# Side-chain swaps in a nanobody against a Paenibacillus DUF5659 protein

Our target is a DUF5659 domain-containing protein from Paenibacillus, or possibly one domain of it. The site is a mostly helical stretch toward its C-terminal end, where leucines lie among polar and charged side chains.

The target sequence: MFSENEFYYCYSMKLFKFLRMDRNISFICSGLHEKSMQKFWQFKRTEDLNKALLDFSQRHYESNKQ

The starting nanobody: QVQLVESGGGLVQPGGSLRLSCAASGFTISRYLMGWFRQDPGKEREFVAALLNSGSTTAYADSVKGRFTISRDNAKNTLYLQMNNPKPEDTAVYYCAREKVGAVTVDPDDYSYWGQGTQVTVSS

Computed backbone of the complex, before any changes:
């Protein structure tokens, strides 16, 4: 199995808007998950993506703490 | 076997400095997102700092930004937390942790391996 694979699959509209609109990170393609029919966006795993994911996680984590 | 061992904790005065170490074995730290967390008695673990596997991208909790620095020495397979200008509210048990594979996050629930912790006490 691929562990640290080249791609990240985003299923969250909130995260997608953050990545695309706040951080200007372009996705490769989008589609529907064949079982759930949930829309996803495929991103290449880059340092910019990882940094944005970490920043998003931190904002979400901080807001849940109070 | 994956093992993380923190050291370097102790008593420090406000305005001083302290360097925490996290010796890793059973895996190569440069292949994973590594983080430092801290915990007061009776509270949940709190994110402090993270270092992405590249070694050049970091994240810090707002409460420590500008005072603490996360780094690593790949040759020693060791993660560091340099604590400058500590404040009494920085008093806690400090843990290093390795993220779950593929989870790029600051949430402690998404880290799978933890050290035993090292106590840092900042006197008032």
């Amino acid at each position: 199995m691929f562990s640290e694979n080249e791609f990240y699959y985003c299923y969250s509209m909130k995260l997608f808007k953050f990545l695309r609109m706040d951080r200007n990170i372009s996705f490769i393609c989008s589609g529907l998950h064949e079982k759930s029919m949930q829309k996803f966006w495929q991103f290449k795993r880059t340092e910019d993506l990882n940094k944005a994911l970490l920043d998003f996680s931190q904002r979400h984590y901080e807001s849940n703490k109070q | 076997q994956v093992q993380l061992v923190e050291s370097g904790g102790g008593l420090v005065q406000p305005g001083g400095s302290l360097r925490l170490s996290c010796a890793a074995s059973g895996f190569t730290i440069s292949r994973y997102l590594m983080g430092w967390f801290r915990q007061d008695p009776g509270k949940e673990r709190e994110f402090v700092a993270a270092l992405l596997n590249s070694g050049s991208t970091t994240a810090y909790a707002d409460s420590v930004k500008g005072r603490f620095t996360i780094s690593r020495d790949n040759a020693k397979n060791t993660l560091y937390l340099q604590m400058n200008n500590p404040k009494p509210e920085d008093t806690a048990v400090y843990y290093c942790a390795r993220e779950k594979v593929g989870a790029v996050t600051v949430d402690p629930d998404d880290y799978s391996y933890w050290g035993q912790g090292t106590q840092v006490t900042v006197s008032s």

Every structure and binding outcome here comes from prediction, not measurement. Residues are numbered sequentially along each chain, without an antibody numbering scheme.

At the start, the binder's CDR2 loop meets the target from Glu47 to Leu54, its CDR3 loop reaches from target Arg45 to Tyr61, and its framework touches target Gln58 and Tyr61. Each candidate is made from the best design so far, the incumbent, and compared with it.

## Thr57Tyr, Thr58Ala and Gly102Leu

We begin with Thr57Tyr and Thr58Ala in CDR2 and Gly102Leu in CDR3. Predicted affinity is much higher.

Binder Thr57 hydrogen-bonds to target Glu47 and rests against Lys51. Tyrosine gives up that bond, but lies along target Lys51, Leu54 and Asp55 and hydrogen-bonds to the aspartate. Binder Leu102 keeps glycine's backbone bond to target Arg45 and adds packing against Arg45 and Asn5, while position 58 has no lasting contact either way. The larger side chains probably bury more surface, though we cannot divide the credit. All three swaps carry forward.

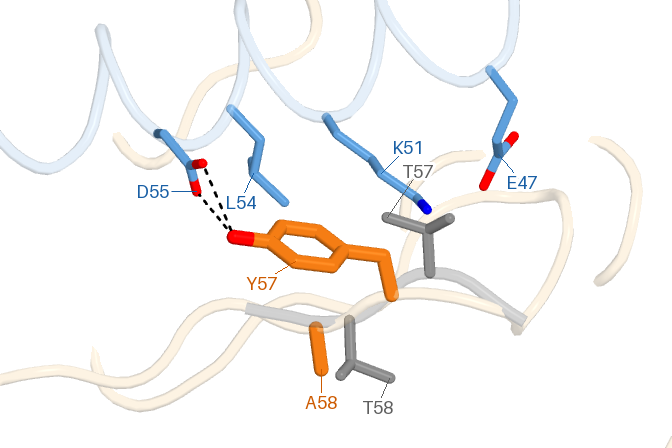
Thr57Tyr and Thr58Ala, with old side chains in gray, new ones in orange, and target Glu47, Lys51, Leu54 and Asp55 in blue. Throughout, dashed lines are the polar contacts of just the one model drawn; only those that persist from model to model count as bonds in the text.

## Ala103Leu

With Ala103Leu in CDR3, predicted affinity is higher. Alanine has no stable partner, and leucine only grazes target Tyr8. Elsewhere, binder Ala59 and Asp62 gain contacts with target Gln58, while others go, including binder Glu46's salt bridge to target Lys65. The benefit may come from a small change in how the nanobody sits. This candidate becomes the incumbent.

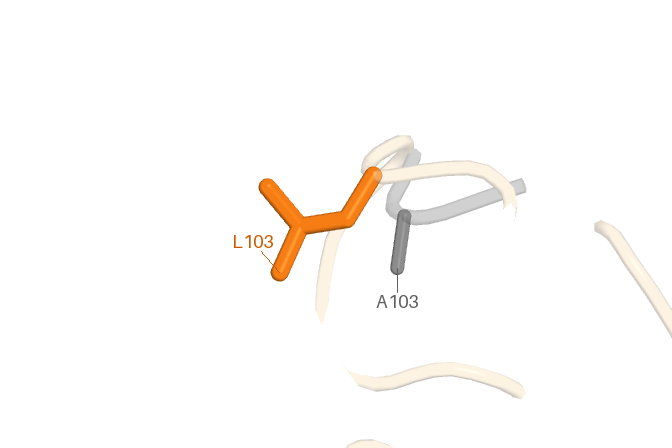
Ala103Leu, with no target residue near enough to draw.

## Ser56Asp and Tyr57Thr

Pairing Ser56Asp with Tyr57Thr in CDR2 gives much lower predicted affinity. Binder Ser56 hydrogen-bonds to target Glu47, whereas aspartate, itself negative, hardly meets it. Threonine at 57 recovers its own bond to that glutamate but loses the tyrosine's contacts with target Leu54 and Asp55. Either swap could contribute, and we keep neither.

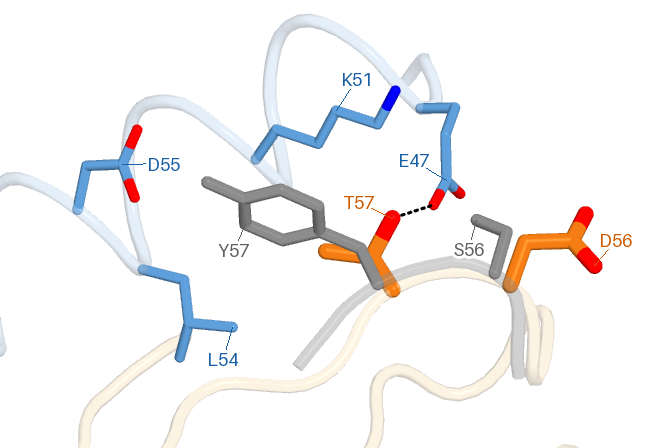
Tyr57Thr and Ser56Asp beside target Glu47, Lys51, Leu54 and Asp55.

## Leu52Ile

The next candidate carries Leu52Ile in CDR2, and its predicted affinity is far lower. Leucine nestles against target Asn50, Lys51 and Leu54, while isoleucine touches Glu47 instead. These side chains are equal in size and similarly hydrophobic, but isoleucine branches closer to the backbone, so shape seems to matter here. Leucine stays.

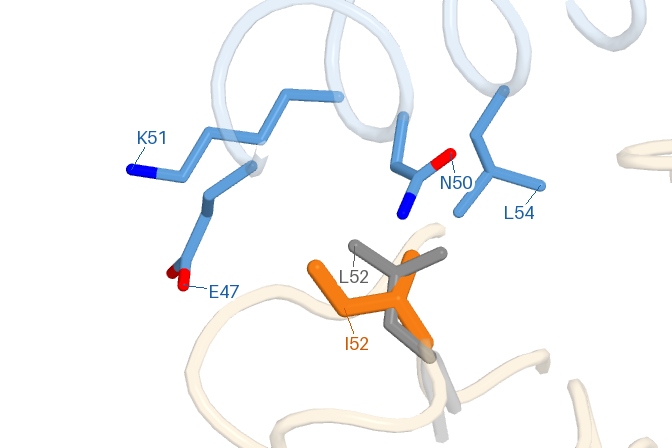
Leu52Ile with target Glu47, Asn50, Lys51 and Leu54.

## Ser54Gly and Leu103Phe

Now take Ser54Gly in CDR2 with Leu103Phe in CDR3. Predicted affinity comes out lower. Glycine lacks the hydroxyl of binder Ser54, and the hydrogen bond to target Glu47 disappears. Phenylalanine loses leucine's faint touch on target Tyr8 and finds no replacement. The missing bond is a plausible cause, though it is not tested alone. The incumbent stands.

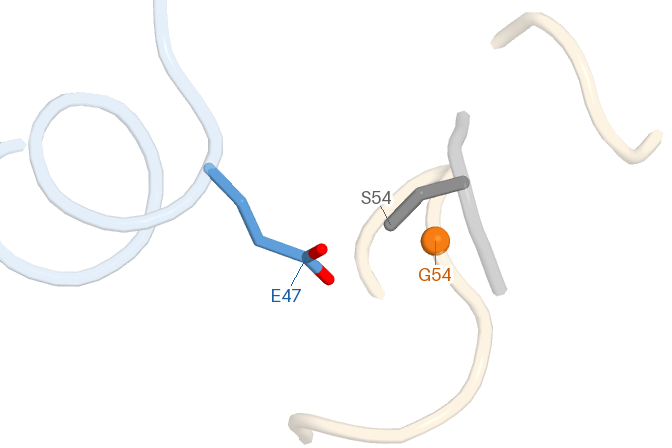
Ser54Gly next to target Glu47.

## Leu102Gly and Val106Ile

For Leu102Gly and Val106Ile, both in CDR3, predicted affinity is lower. Glycine retains the backbone bond to target Arg45 but has no side chain to lay against it. Isoleucine reproduces valine's contacts with target Ser57, Gln58 and Tyr61. That points toward the lost packing at binder position 102, without clearing the isoleucine. Both swaps are dropped.

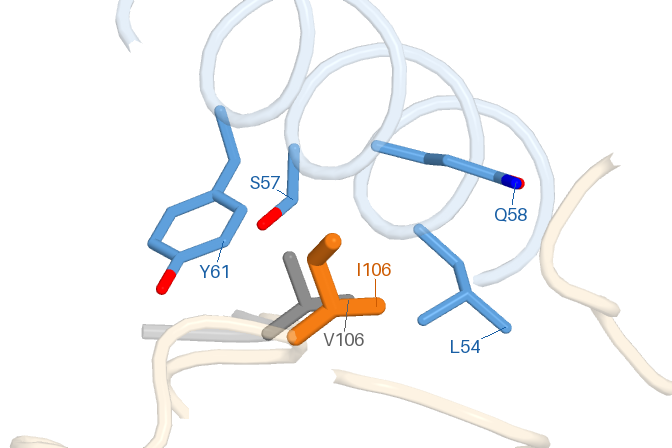
Val106Ile among target Leu54, Ser57, Gln58 and Tyr61.

## Tyr57Phe and Val106Leu

Combining Tyr57Phe in CDR2 with Val106Leu in CDR3 sends predicted affinity far lower. The candidate cannot be placed reliably on the target, so we can reason only from the incumbent, which we keep. Phenylalanine lacks the hydroxyl that can bond to target Asp55, and leucine may fit poorly where valine meets target Ser57, Gln58 and Tyr61.

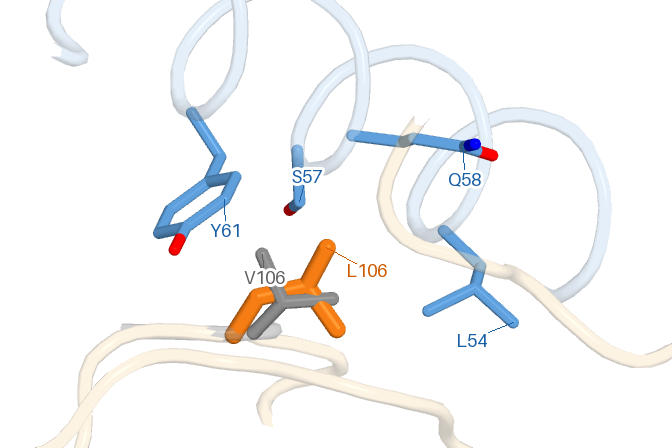
Val106Leu with target Leu54, Ser57, Gln58 and Tyr61.

## Asp107Thr

Asp107Thr in CDR3 leaves predicted affinity essentially unchanged. Aspartate and threonine both merely brush target Ser57, so the negative charge at this binder position appears to matter little. The incumbent remains in place.

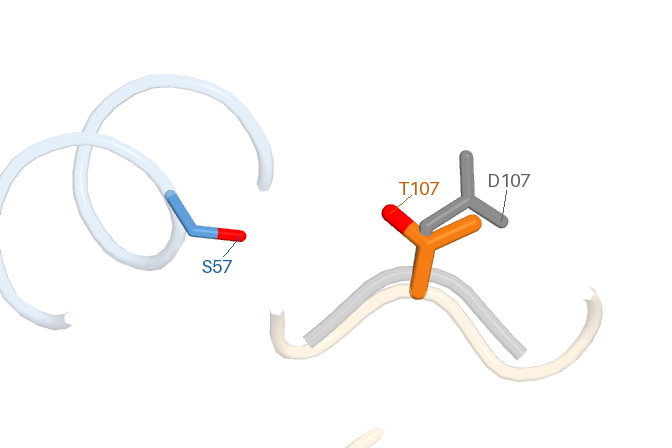
Asp107Thr near target Ser57.

## Asp107Thr and Pro108Arg

Here Asp107Thr comes with its CDR3 neighbor, Pro108Arg, and predicted affinity is higher. Since threonine alone makes no clear difference, the gain seems to depend on Pro108Arg, at least in this pairing. The contacts do not explain it: binder position 107 still skims target Ser57, and neither proline nor arginine holds a steady contact in this comparison. Both swaps join the incumbent.

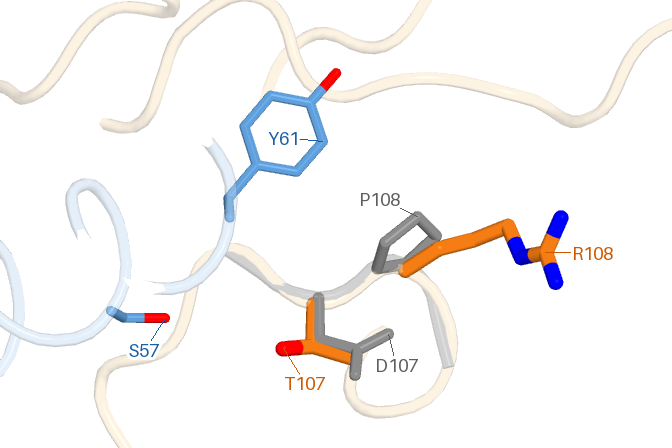
Asp107Thr and Pro108Arg with target Ser57 and Tyr61.

## Ser54Ala, Ala58Thr and Thr107Val

This candidate has Ser54Ala and Ala58Thr in CDR2 and Thr107Val in CDR3. Its predicted affinity is much lower, and no dependable model of the complex emerges. In the incumbent, binder Ser54 bonds to target Glu47, while Ala58 and Thr107 scarcely reach the target. Losing the serine hydroxyl is again a suspect, but the other swaps could share the blame. None is kept.

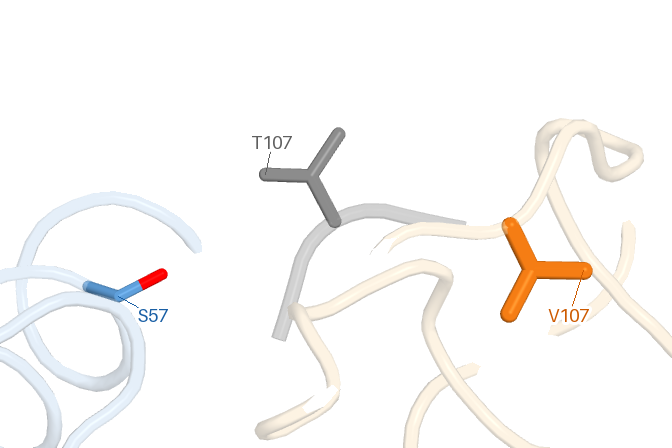
Thr107Val near target Ser57, with the candidate laid onto the incumbent's pose.

## Leu33Val and Leu102Lys

With Leu33Val in CDR1 and Leu102Lys in CDR3, predicted affinity is far lower, and the candidate's placement is uncertain. Binder Leu33 normally leans on target Leu54, which the shorter valine may not reach. Binder Leu102 lies against target Arg45, where lysine would bring like charges together. Both explanations are inferences, and both leucines stay.

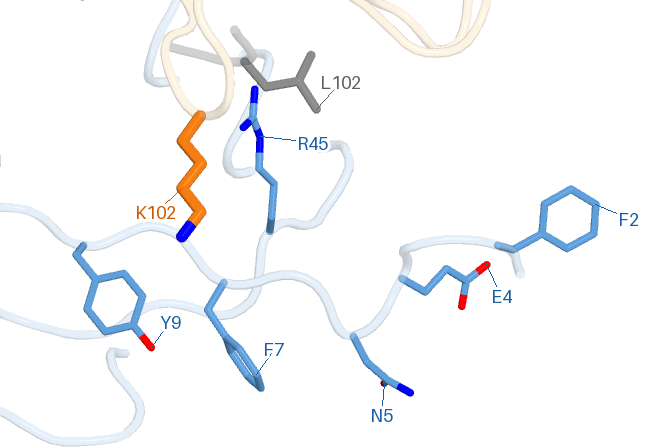
Leu102Lys with target Phe2, Glu4, Asn5, Phe7, Tyr9 and Arg45.

## Leu52Phe and Val104Asn

Leu52Phe in CDR2 and Val104Asn in CDR3 together yield much lower predicted affinity, with no trustworthy structure to inspect. A rigid ring may crowd the spot where leucine meets target Asn50, Lys51 and Leu54. Asparagine would put a polar amide where valine covers target Asn50, Leu53 and Leu54, a largely greasy patch. We keep the incumbent.

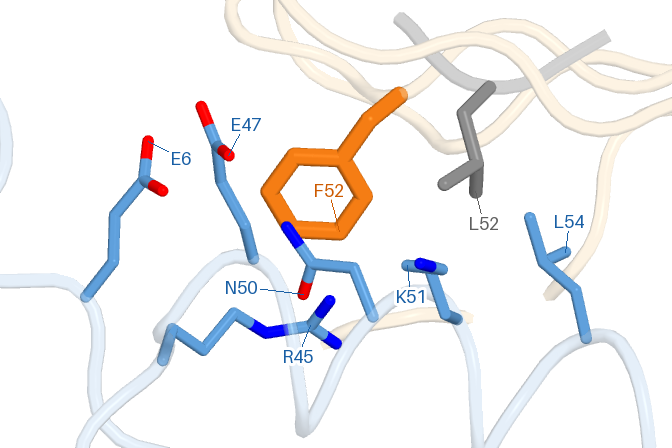
Leu52Phe with target Glu6, Arg45, Glu47, Asn50, Lys51 and Leu54.

## Glu99Ala

After the single CDR3 swap Glu99Ala, predicted affinity is higher. Neither side chain has a persistent target contact. Further along the loop, however, binder Thr105 regains its hydrogen bond to target Ser57, and binder Val106 again rests on target Gln58. Removing the glutamate may let CDR3 settle better against the helix. Alanine carries forward.

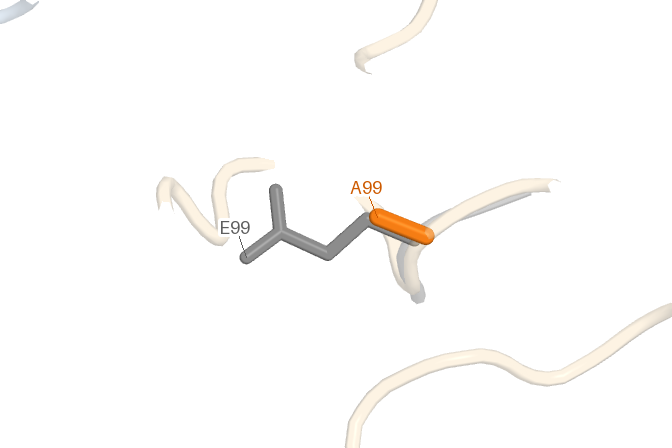
Glu99Ala, with no target residue close enough to show.

## Tyr57Phe, Ala59Met and Leu102Arg

Consider Tyr57Phe and Ala59Met in CDR2, along with Leu102Arg in CDR3. Predicted affinity is much lower, and the new contacts cannot be read with confidence. Phenylalanine would forfeit the bond to target Asp55, methionine may be too long for alanine's place against target Leu54 and Gln58, and arginine could repel target Arg45. We cannot separate these effects, and the incumbent holds.

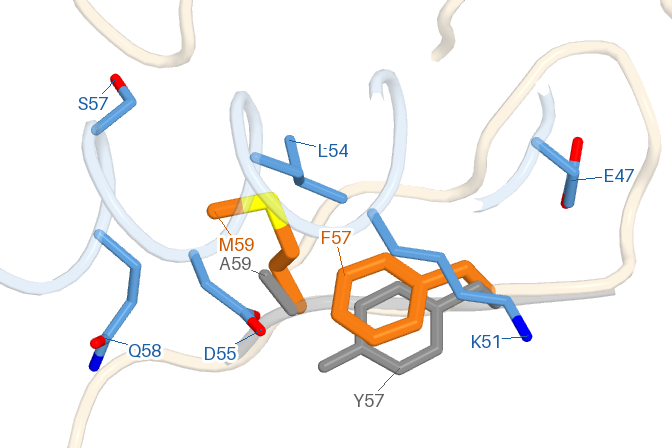
Tyr57Phe and Ala59Met laid onto the incumbent's pose, with target Glu47, Lys51, Leu54, Asp55, Ser57 and Gln58.

## Leu52Trp and Tyr57Glu

The CDR2 swaps Leu52Trp and Tyr57Glu leave predicted affinity far lower, without a reliable bound arrangement. Tryptophan is probably too bulky for leucine's seat by target Asn50, Lys51 and Leu54. Glutamate removes the tyrosine ring and would place a negative charge near target Asp55. We set this candidate aside.

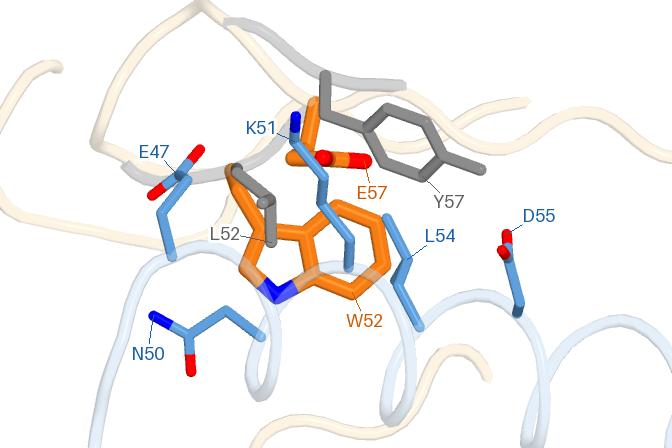
Leu52Trp and Tyr57Glu laid onto the incumbent's pose, with target Glu47, Asn50, Lys51, Leu54 and Asp55.

## Ser56Asp

When Ser56Asp is made alone in CDR2, predicted affinity is lower. Serine's hydrogen bond to target Glu47 gives way to a close approach of negative charges, which probably repel. Binder Leu33 also loses its packing against target Leu54, as does binder Leu102 against target Arg45. Serine is retained.

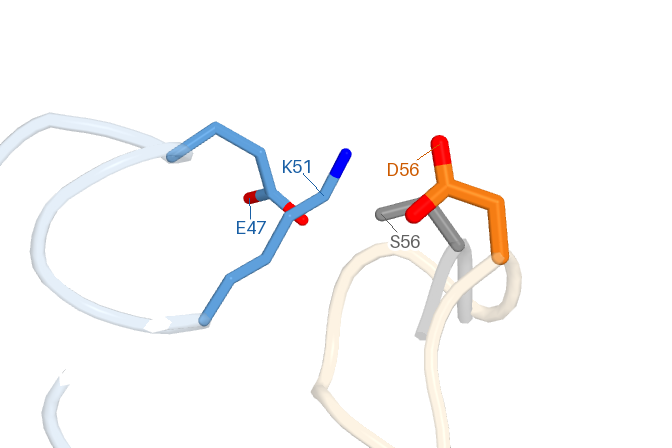
Ser56Asp beside target Glu47 and Lys51.

## Thr105Ile

Thr105Ile in CDR3 makes predicted affinity much lower. Threonine hydrogen-bonds to target Ser57, whereas isoleucine makes only glancing contact. Both branch near the backbone, so the likely cost is the lost hydroxyl, perhaps along with the added bulk. The incumbent is unchanged.

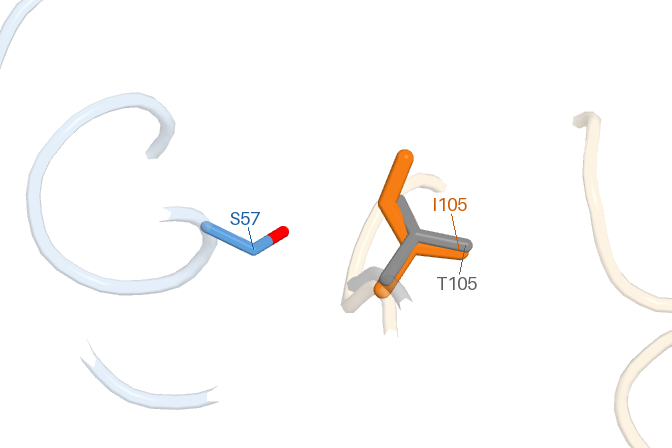
Thr105Ile next to target Ser57.

## What this target wants from a binder

The best design overall is the Glu99Ala candidate, which also inherits Thr57Tyr, Thr58Ala, Gly102Leu, Ala103Leu, Asp107Thr and Pro108Arg. Its predicted affinity is much higher than the starting nanobody's, and its interface is modelled with confidence.

Its sequence: QVQLVESGGGLVQPGGSLRLSCAASGFTISRYLMGWFRQDPGKEREFVAALLNSGSYAAYADSVKGRFTISRDNAKNTLYLQMNNPKPEDTAVYYCARAKVLLVTVTRDDYSYWGQGTQVTVSS

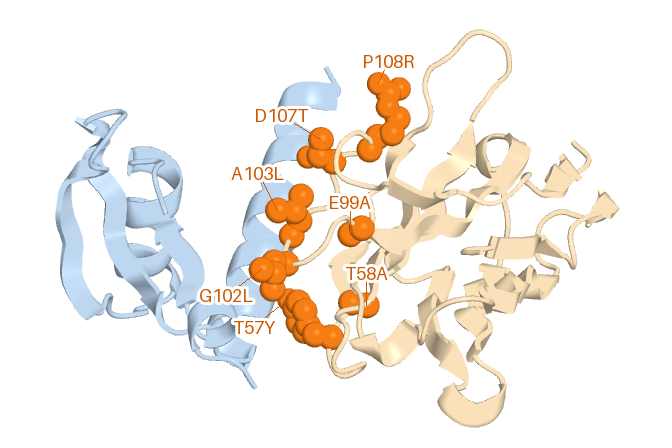
The whole final complex, with the target in pale blue, the binder in pale orange, and side chains that differ from the start as orange spheres.

The predictions favor a closely fitted hydrophobic center around target Leu54, made by binder Leu33, Leu52, Ala59 and Val104. The evidence is clearest for Leu52, where even isoleucine is costly; the others change only alongside further swaps. To either side, the favored design has binder Leu102 against target Arg45 and Asn5, and binder Val106 against target Ser57, Gln58 and Tyr61. The framework extends the interface along target Gln58, Tyr61 and Glu62.

Around that center, the predictions favor hydroxyls: binder Ser54 and Ser56 for target Glu47, binder Tyr57 for target Asp55, and binder Thr105 for target Ser57. They also favor binder Ala99, Leu103 and, alongside Thr107, Arg108. These make little or no contact, so CDR3 residues outside the interface deserve attention too.

For high predicted affinity, avoid an acid facing target Glu47, a reshaped side chain at binder position 52, and a hydrophobic replacement for binder Thr105. On the less direct evidence of combined swaps, also avoid removing the hydroxyl at binder position 54 or 57, or placing a positive charge opposite target Arg45.